Engineer: The target is biotin--[biotin carboxyl-carrier protein] ligase from Acuticoccus, possibly just one domain of it.

Target sequence: MMGADPQSAPIVHLGDVGSTNDEAMARLRATASPLWVIADRQVAGRGRRGRPWVSEPGNLYASFAFSPTWSETAFGLLPLAAAVALADAVDSLGVSARVKWPNDVLVNGLKVSGILIESEWVGTVRRVVVGFGVNVTHHPTAAPSAHLAEFQPNIDVAMMQGALLPAFANVLEALGRPDGVASVRQRWLDRAAGIGQPIDVRLEAETRSGVFEGLDADGHLILRHADDTSERIAAGDVFLRAAS

Starting minibinder: GLLEKLEELREELLERLDEIAALTDDEDDLEDVEMYIEDVEEIYEEFKFTIEGMGDESDEEAAADFLFVMVKWANDLMKEIEEFLEEVKEALQ

Folding the sequences together gives this model.
């Protein structure tokens, strides 16, 4: 056992925090023991004056902190693993979810979550925090989004939490097995939006277009260009095109 | 079509934002209006890019799905803008 089981790890439930990632990392630094930090509300450090969204109660703000001993390849899959876990959890609540590379979870094309992974090295030990922000009862309007209660009105934060923890434990266990990288990569592909279709990938300075062929062994997006060359993309924002 | 609908949604949002800007001289309110305008324009360009990628032949289901996304976004944002408008009106009373 890798010493980190999200289903059985202690849960520290806080009211208002700055960030559940920061609180979880601080506690991991202090104790070296894996844990969840879940908060009622996160205070955005910076926002537009009067912007009402972001971190209000009624959504799930949860971070899992641990120190995996995985290969770099397995660690690189963690964003995809987190998205698979969240999509599985959402499905278990009766809402059909898909994933958009690398780690967006979508319902009817609308984003219902943010996933943020942070890590640091201390000598040869990697400390990792996986943060989930899940829109349960409200969502931001700065981008096309939705929340789960729009689709299943009975879903609340306790239900979402109860679904996420075992789903994340399942995916982390899978990732830790000898065939875990290939297994988790395939689970992500099975839920993916846009495989085999034309997409655009927005990078910081440019947009690249091509057919979304899949993922390489490291979870990077494989984009086939019109001249039959292929490119591996490690990070970016994917925009799906409708079939034409 | 989808582009015509997108233009209509954008215009409705911008008109309501212009209404708020005309009611207030408060610098904080005007800064918020400007941020909403930036949000509208950024998403407009994103949606326009997607629509232009569809070509002349579009799957009826894909077009309906995208229409839903556009309308939902615009309605959600309009609701927030209308709440902002009410706050500005109350501050003037």

Analyst: All structures and binding changes here are computed, and none is confirmed by measurement.

Engineer: Does D32R+L77Q sacrifice predicted binding strength?

Analyst: Yes, predicted strength drops, so the starting design remains our template. On binder helix 2, D32 grazes target R48 and R49, whereas R32 has no lasting contact, perhaps because like charges repel. On helix 3, Q77 hydrogen-bonds to target T141, which L77 only brushes. A new hydrogen bond does not guarantee a better design.

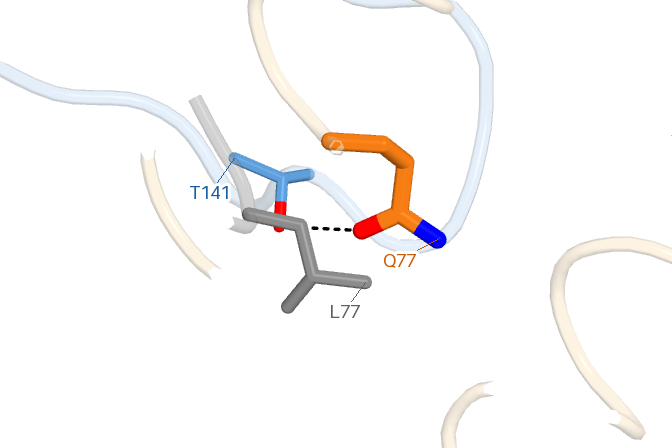
L77Q beside target T141, with the old side chain gray, the new one orange and target residues blue. These views use one predicted model apiece and draw its polar contacts as dashes; some don't hold up in repeat predictions, and the text doesn't count them.

Engineer: Is predicted binding lower or higher after D39V+D76A?

Analyst: Much lower, and the binder cannot be placed reliably. In the template, D39 forms a salt bridge with target R51 and rests against target A142, while D76 hydrogen-bonds to target H139. Valine and alanine side chains can make neither polar link, though either loss could be responsible.

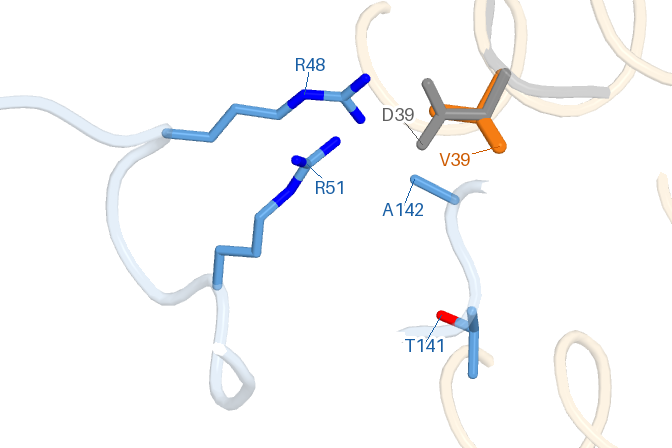
D39V overlaid on the template's pose, with target R48, R51, T141 and A142.

Engineer: Would D28S+K72L be worth keeping for binding purposes?

Analyst: No, predicted binding declines sharply, leaving no trustworthy placement. Binder D28 has no regular partner, but K72 lies against target L110, hydrogen-bonds to H139 and the S145 backbone, and forms a salt bridge with E150. Leucine keeps the hydrocarbon but lacks the charged tip, making it the likelier cause.

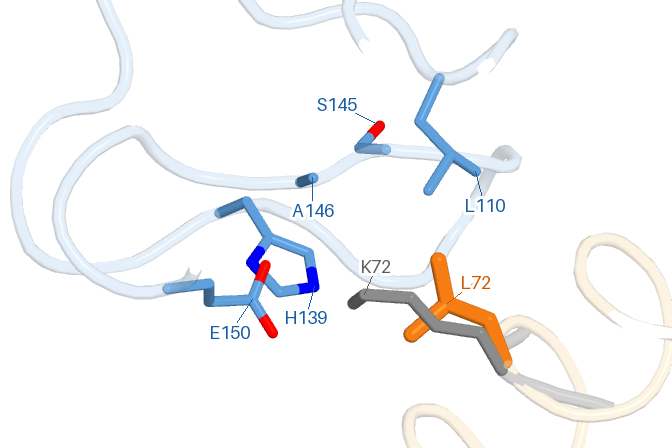
K72L overlaid on the template's pose, with target L110, H139, S145, A146 and E150.

Engineer: Should the E57M+F68Y variant bind worse than the template?

Analyst: No, it is predicted to bind better, and it becomes the template. On binder helix 3, F68 only skims target N108 and L110, whereas Y68 settles against L110. In a binder loop, M57 lightly touches target R241, where E57 has no persistent contact. Better ring packing is a plausible reason, but neither substitution is isolated.

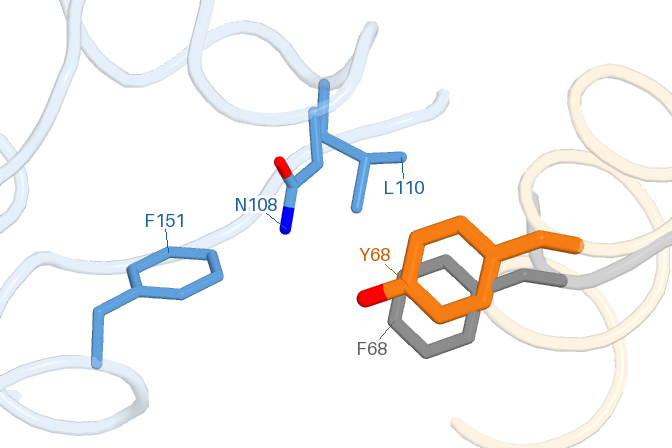
F68Y with target N108, L110 and F151.

Engineer: What happens to binding if we go with E45M+F49Y?

Analyst: It is predicted to get much weaker. Binder position 45 stays off the target either way. F49 lies against target D200 and T207; Y49 adds a hydrogen bond to D200 but leaves T207. Binder W73 also loses its hydrogen bond to the target's T141 backbone. The hydroxyl may cost contacts elsewhere, though that hardly explains so large a drop.

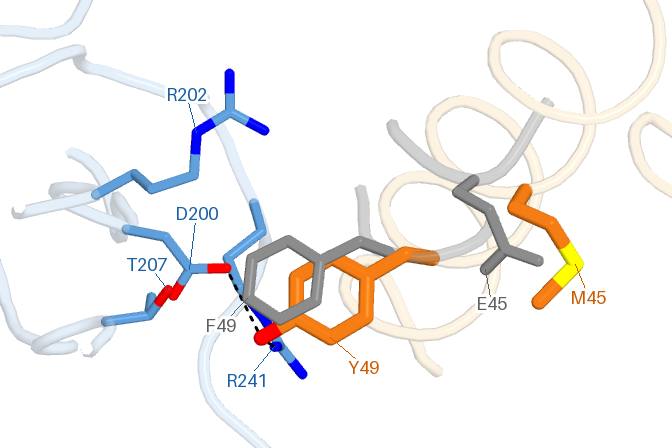
E45M+F49Y with target D200, R202, T207 and R241.

Engineer: If I43Q+T50I went into the binder, would the complex be more or less stable?

Analyst: More stable, by prediction, so both join the template. On binder helix 2, I43 only grazes the target's A142–P144 loop, while Q43 rests against P144. T50 skims target F239 and L240, while I50 sits against F239. Glutamine's reach and isoleucine's larger nonpolar surface could both help.

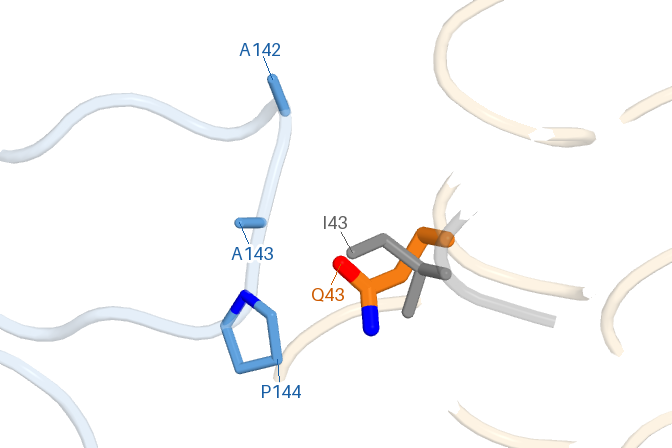
I43Q with target A142, A143 and P144.

Engineer: Does Y68E+E87D sacrifice binding strength?

Analyst: Yes, heavily in the prediction, which finds no dependable binding mode. Binder E87 has no sustained contact, so suspicion falls on position 68. Glutamate replaces the ring covering target L110 with a charge, a poor partner for leucine.

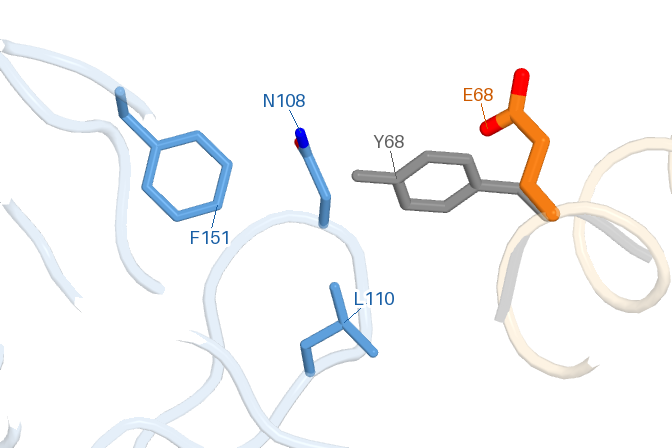
Y68E overlaid on the template's pose, with target N108, L110 and F151.

Engineer: Is predicted binding lower or higher after D32A+Y68L?

Analyst: Far lower, and the binder sits differently. A32 loses D32's faint touch on target R49, and L68 no longer holds target L110. Binder M57 now meets target P198, without rescuing the design. Together with Y68E, this suggests position 68 needs an aromatic ring's size and shape, beyond mere hydrophobicity.

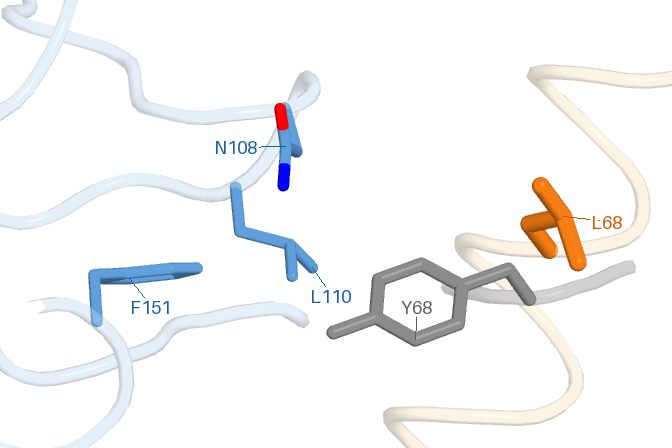
Y68L with target N108, L110 and F151.

Engineer: Would D39E+F84S be worth keeping for binding purposes?

Analyst: No, predicted binding declines steeply. In this template, D39's salt bridge is with target R48. E39 still meets target A142 but loses that bridge, so the same charge on a longer side chain appears insufficient. Binder A62 also leaves target A242. Position 84 stays out of the interface, although losing its phenylalanine might disturb the binder's fold.

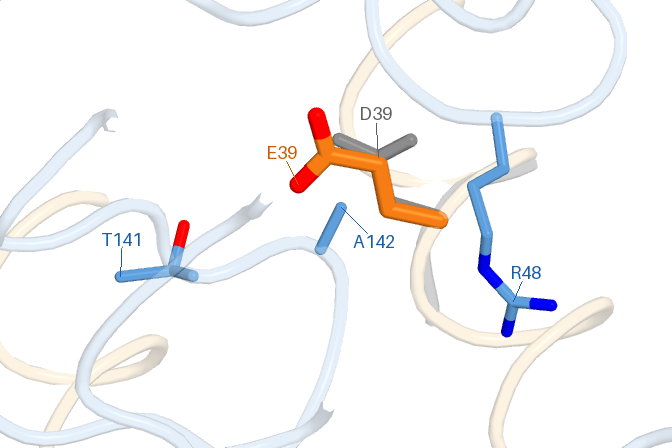
D39E with target R48, T141 and A142.

Engineer: Should the F47V+K72E variant bind worse than the template?

Analyst: Yes, it is predicted to be far worse, with no credible placement. Valine removes the binder ring lying against target P144. K72E gives up lysine's hydrogen-bond donors and would face target E150 with another negative charge. Both substitutions tried at 72 remove the amine, which supports its importance without isolating it.

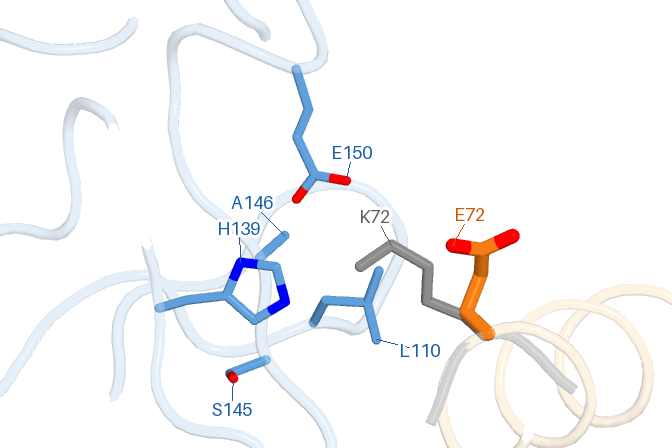
K72E overlaid on the template's pose, with target L110, H139, S145, A146 and E150.

Engineer: What happens to binding if we go with E46N+I50V?

Analyst: It is expected to weaken greatly, and the binder's position becomes uncertain. Binder E46 forms a salt bridge with target R202, and both E46 and I50 lean on target F239. Asparagine is neutral and both replacements are shorter, which probably loosens the hold on these target strands.

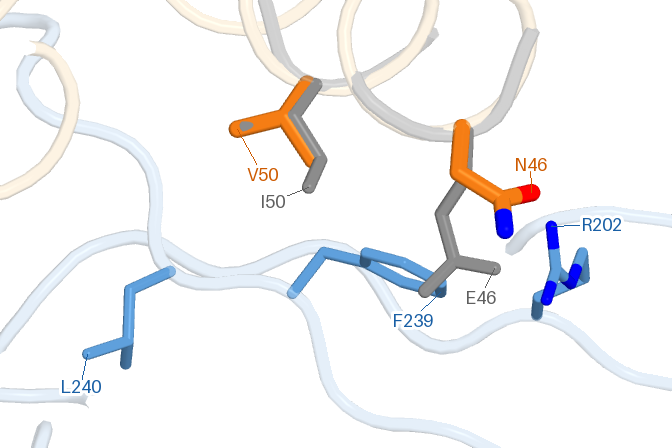
E46N+I50V overlaid on the template's pose, with target R202, F239 and L240.

Engineer: With D56A+E80K, would the complex be more or less stable?

Analyst: Much less stable, as modelled. Binder loop position 56 makes no consistent contact before or after. On helix 3, E80 touches and hydrogen-bonds to target T141, while K80 keeps only the touch. The lost bond may matter, as may adding positive charge against an arginine-bearing surface.

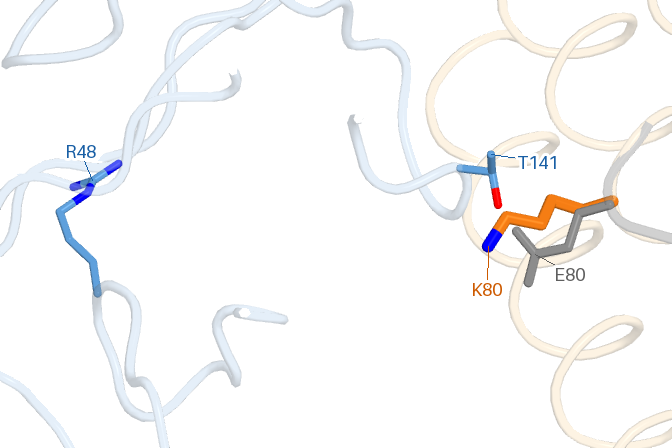
E80K with target R48 and T141.

Engineer: Does D32K+I50L sacrifice binding strength?

Analyst: Yes, predicted strength falls. K32 loses D32's slight contact with target R49. L50 gives up I50's contact with target F239 and only brushes L240. Leucine and isoleucine are the same size, so branching may decide the fit, though the lysine could share the blame.

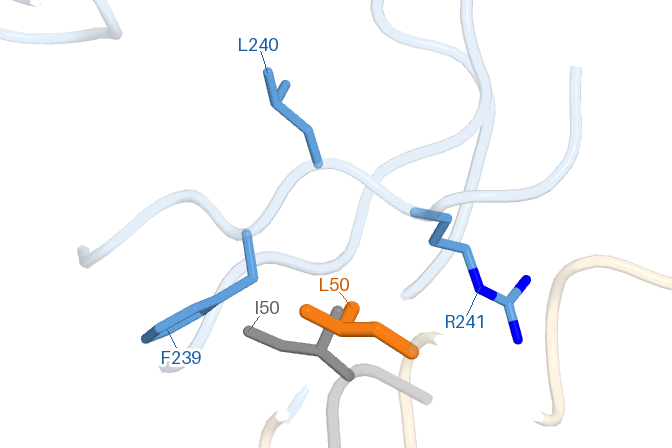
I50L with target F239, L240 and R241.

Engineer: Is predicted binding lower or higher after E80L+F84E?

Analyst: Lower. Like K80, L80 touches target T141 without hydrogen-bonding to it. Binder position 84 remains off the target, and binder A62 again loses target A242. The decline is smaller than with D56A+E80K, consistent with a neutral side chain costing less than a reversed charge, but the accompanying substitutions differ.

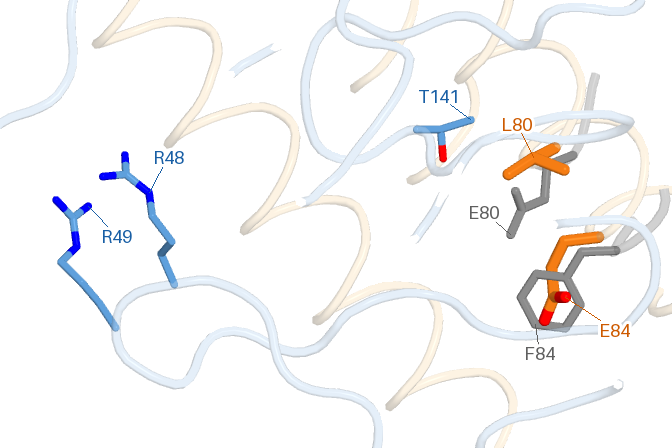
E80L+F84E with target R48, R49 and T141.

Engineer: Would D56L+D76S be worth keeping for binding purposes?

Analyst: No, predicted binding declines severely, and no reliable arrangement emerges. Binder D56 has no stable partner, whereas D76 hydrogen-bonds to target H139. Serine is polar but may be too short to take over. As with D76A, any relief from repulsion by nearby target E150 appears not to compensate.

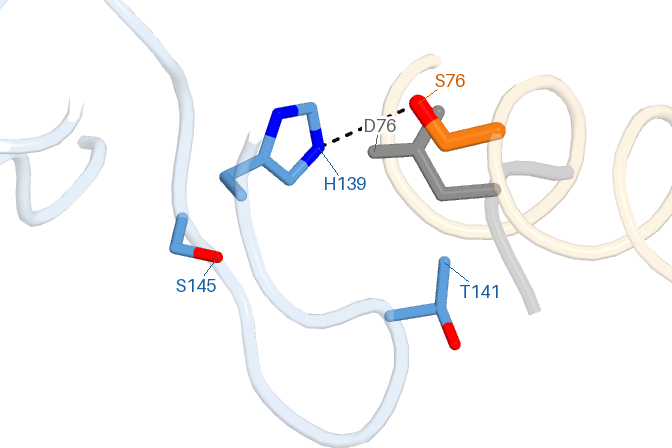
D76S overlaid on the template's pose, with target H139, T141 and S145.

Engineer: Should the E46F+V69P variant bind worse than the template?

Analyst: Yes, far worse in the prediction. F46 still meets target F239 but cannot form the salt bridge with R202. V69 nestles against target L110 and P144, which P69 merely grazes, and proline probably distorts helix 3. The binder moves: Q43 gains target A143, but G53 loses its backbone hydrogen bond to target R241, and A62 and E80 lose their packing against target A242 and T141.

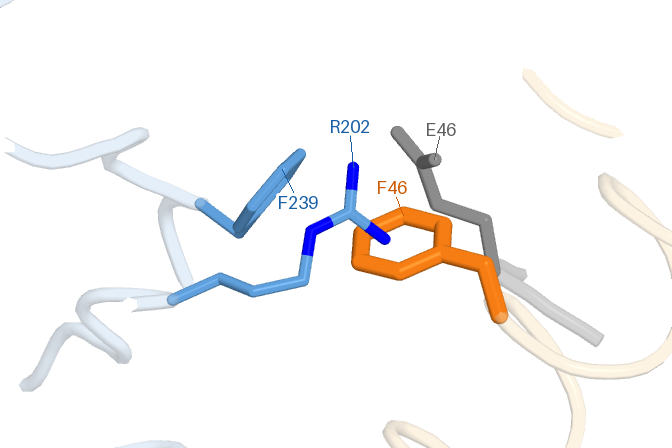
E46F with target R202 and F239.

Engineer: Which design is best overall?

Analyst: The template carrying I43Q+T50I+E57M+F68Y. It is predicted to bind far better than the start, with a confidently modelled interface.

Final sequence: GLLEKLEELREELLERLDEIAALTDDEDDLEDVEMYIEDVEEQYEEFKFIIEGMGDMSDEEAAADFLYVMVKWANDLMKEIEEFLEEVKEALQ

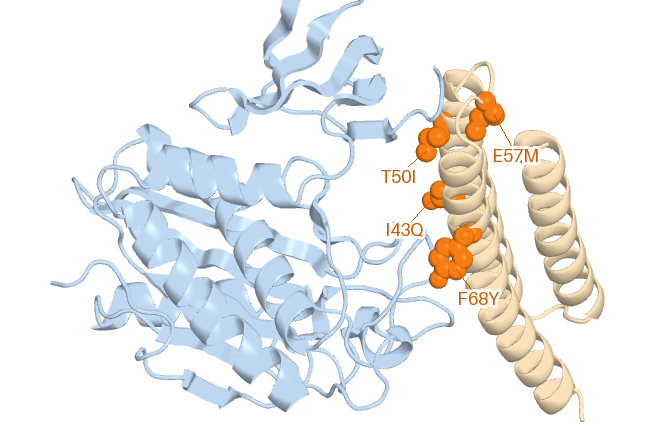
The final complex, with the target pale blue, the binder pale orange and side chains that differ from the start as orange spheres.

Engineer: What does this target want from a binder?

Analyst: On binder helix 3, the predictions favor lysine at 72 for target H139, S145 and E150, aspartate at 76 for H139, and glutamate at 80 for T141. Around these, Y68 and V69 cover target L110, while W73 lies along the T141–P144 loop and hydrogen-bonds to its backbone.

On helix 2, they favor aspartate at 39 and glutamate at 46, paired with target R48 and R202. Close packing comes from Q43 and F47 against target P144, F49 against T207, and I50 against F239.

They disfavor removing or reversing those charges, putting proline at 69, and giving up the ring at 68. Even conservative substitutions such as D39E, F49Y and I50L appear in designs predicted to bind less well. Because every round pairs two substitutions, these preferences remain inferences, but they point to matching each side chain's length and shape as well as its chemistry.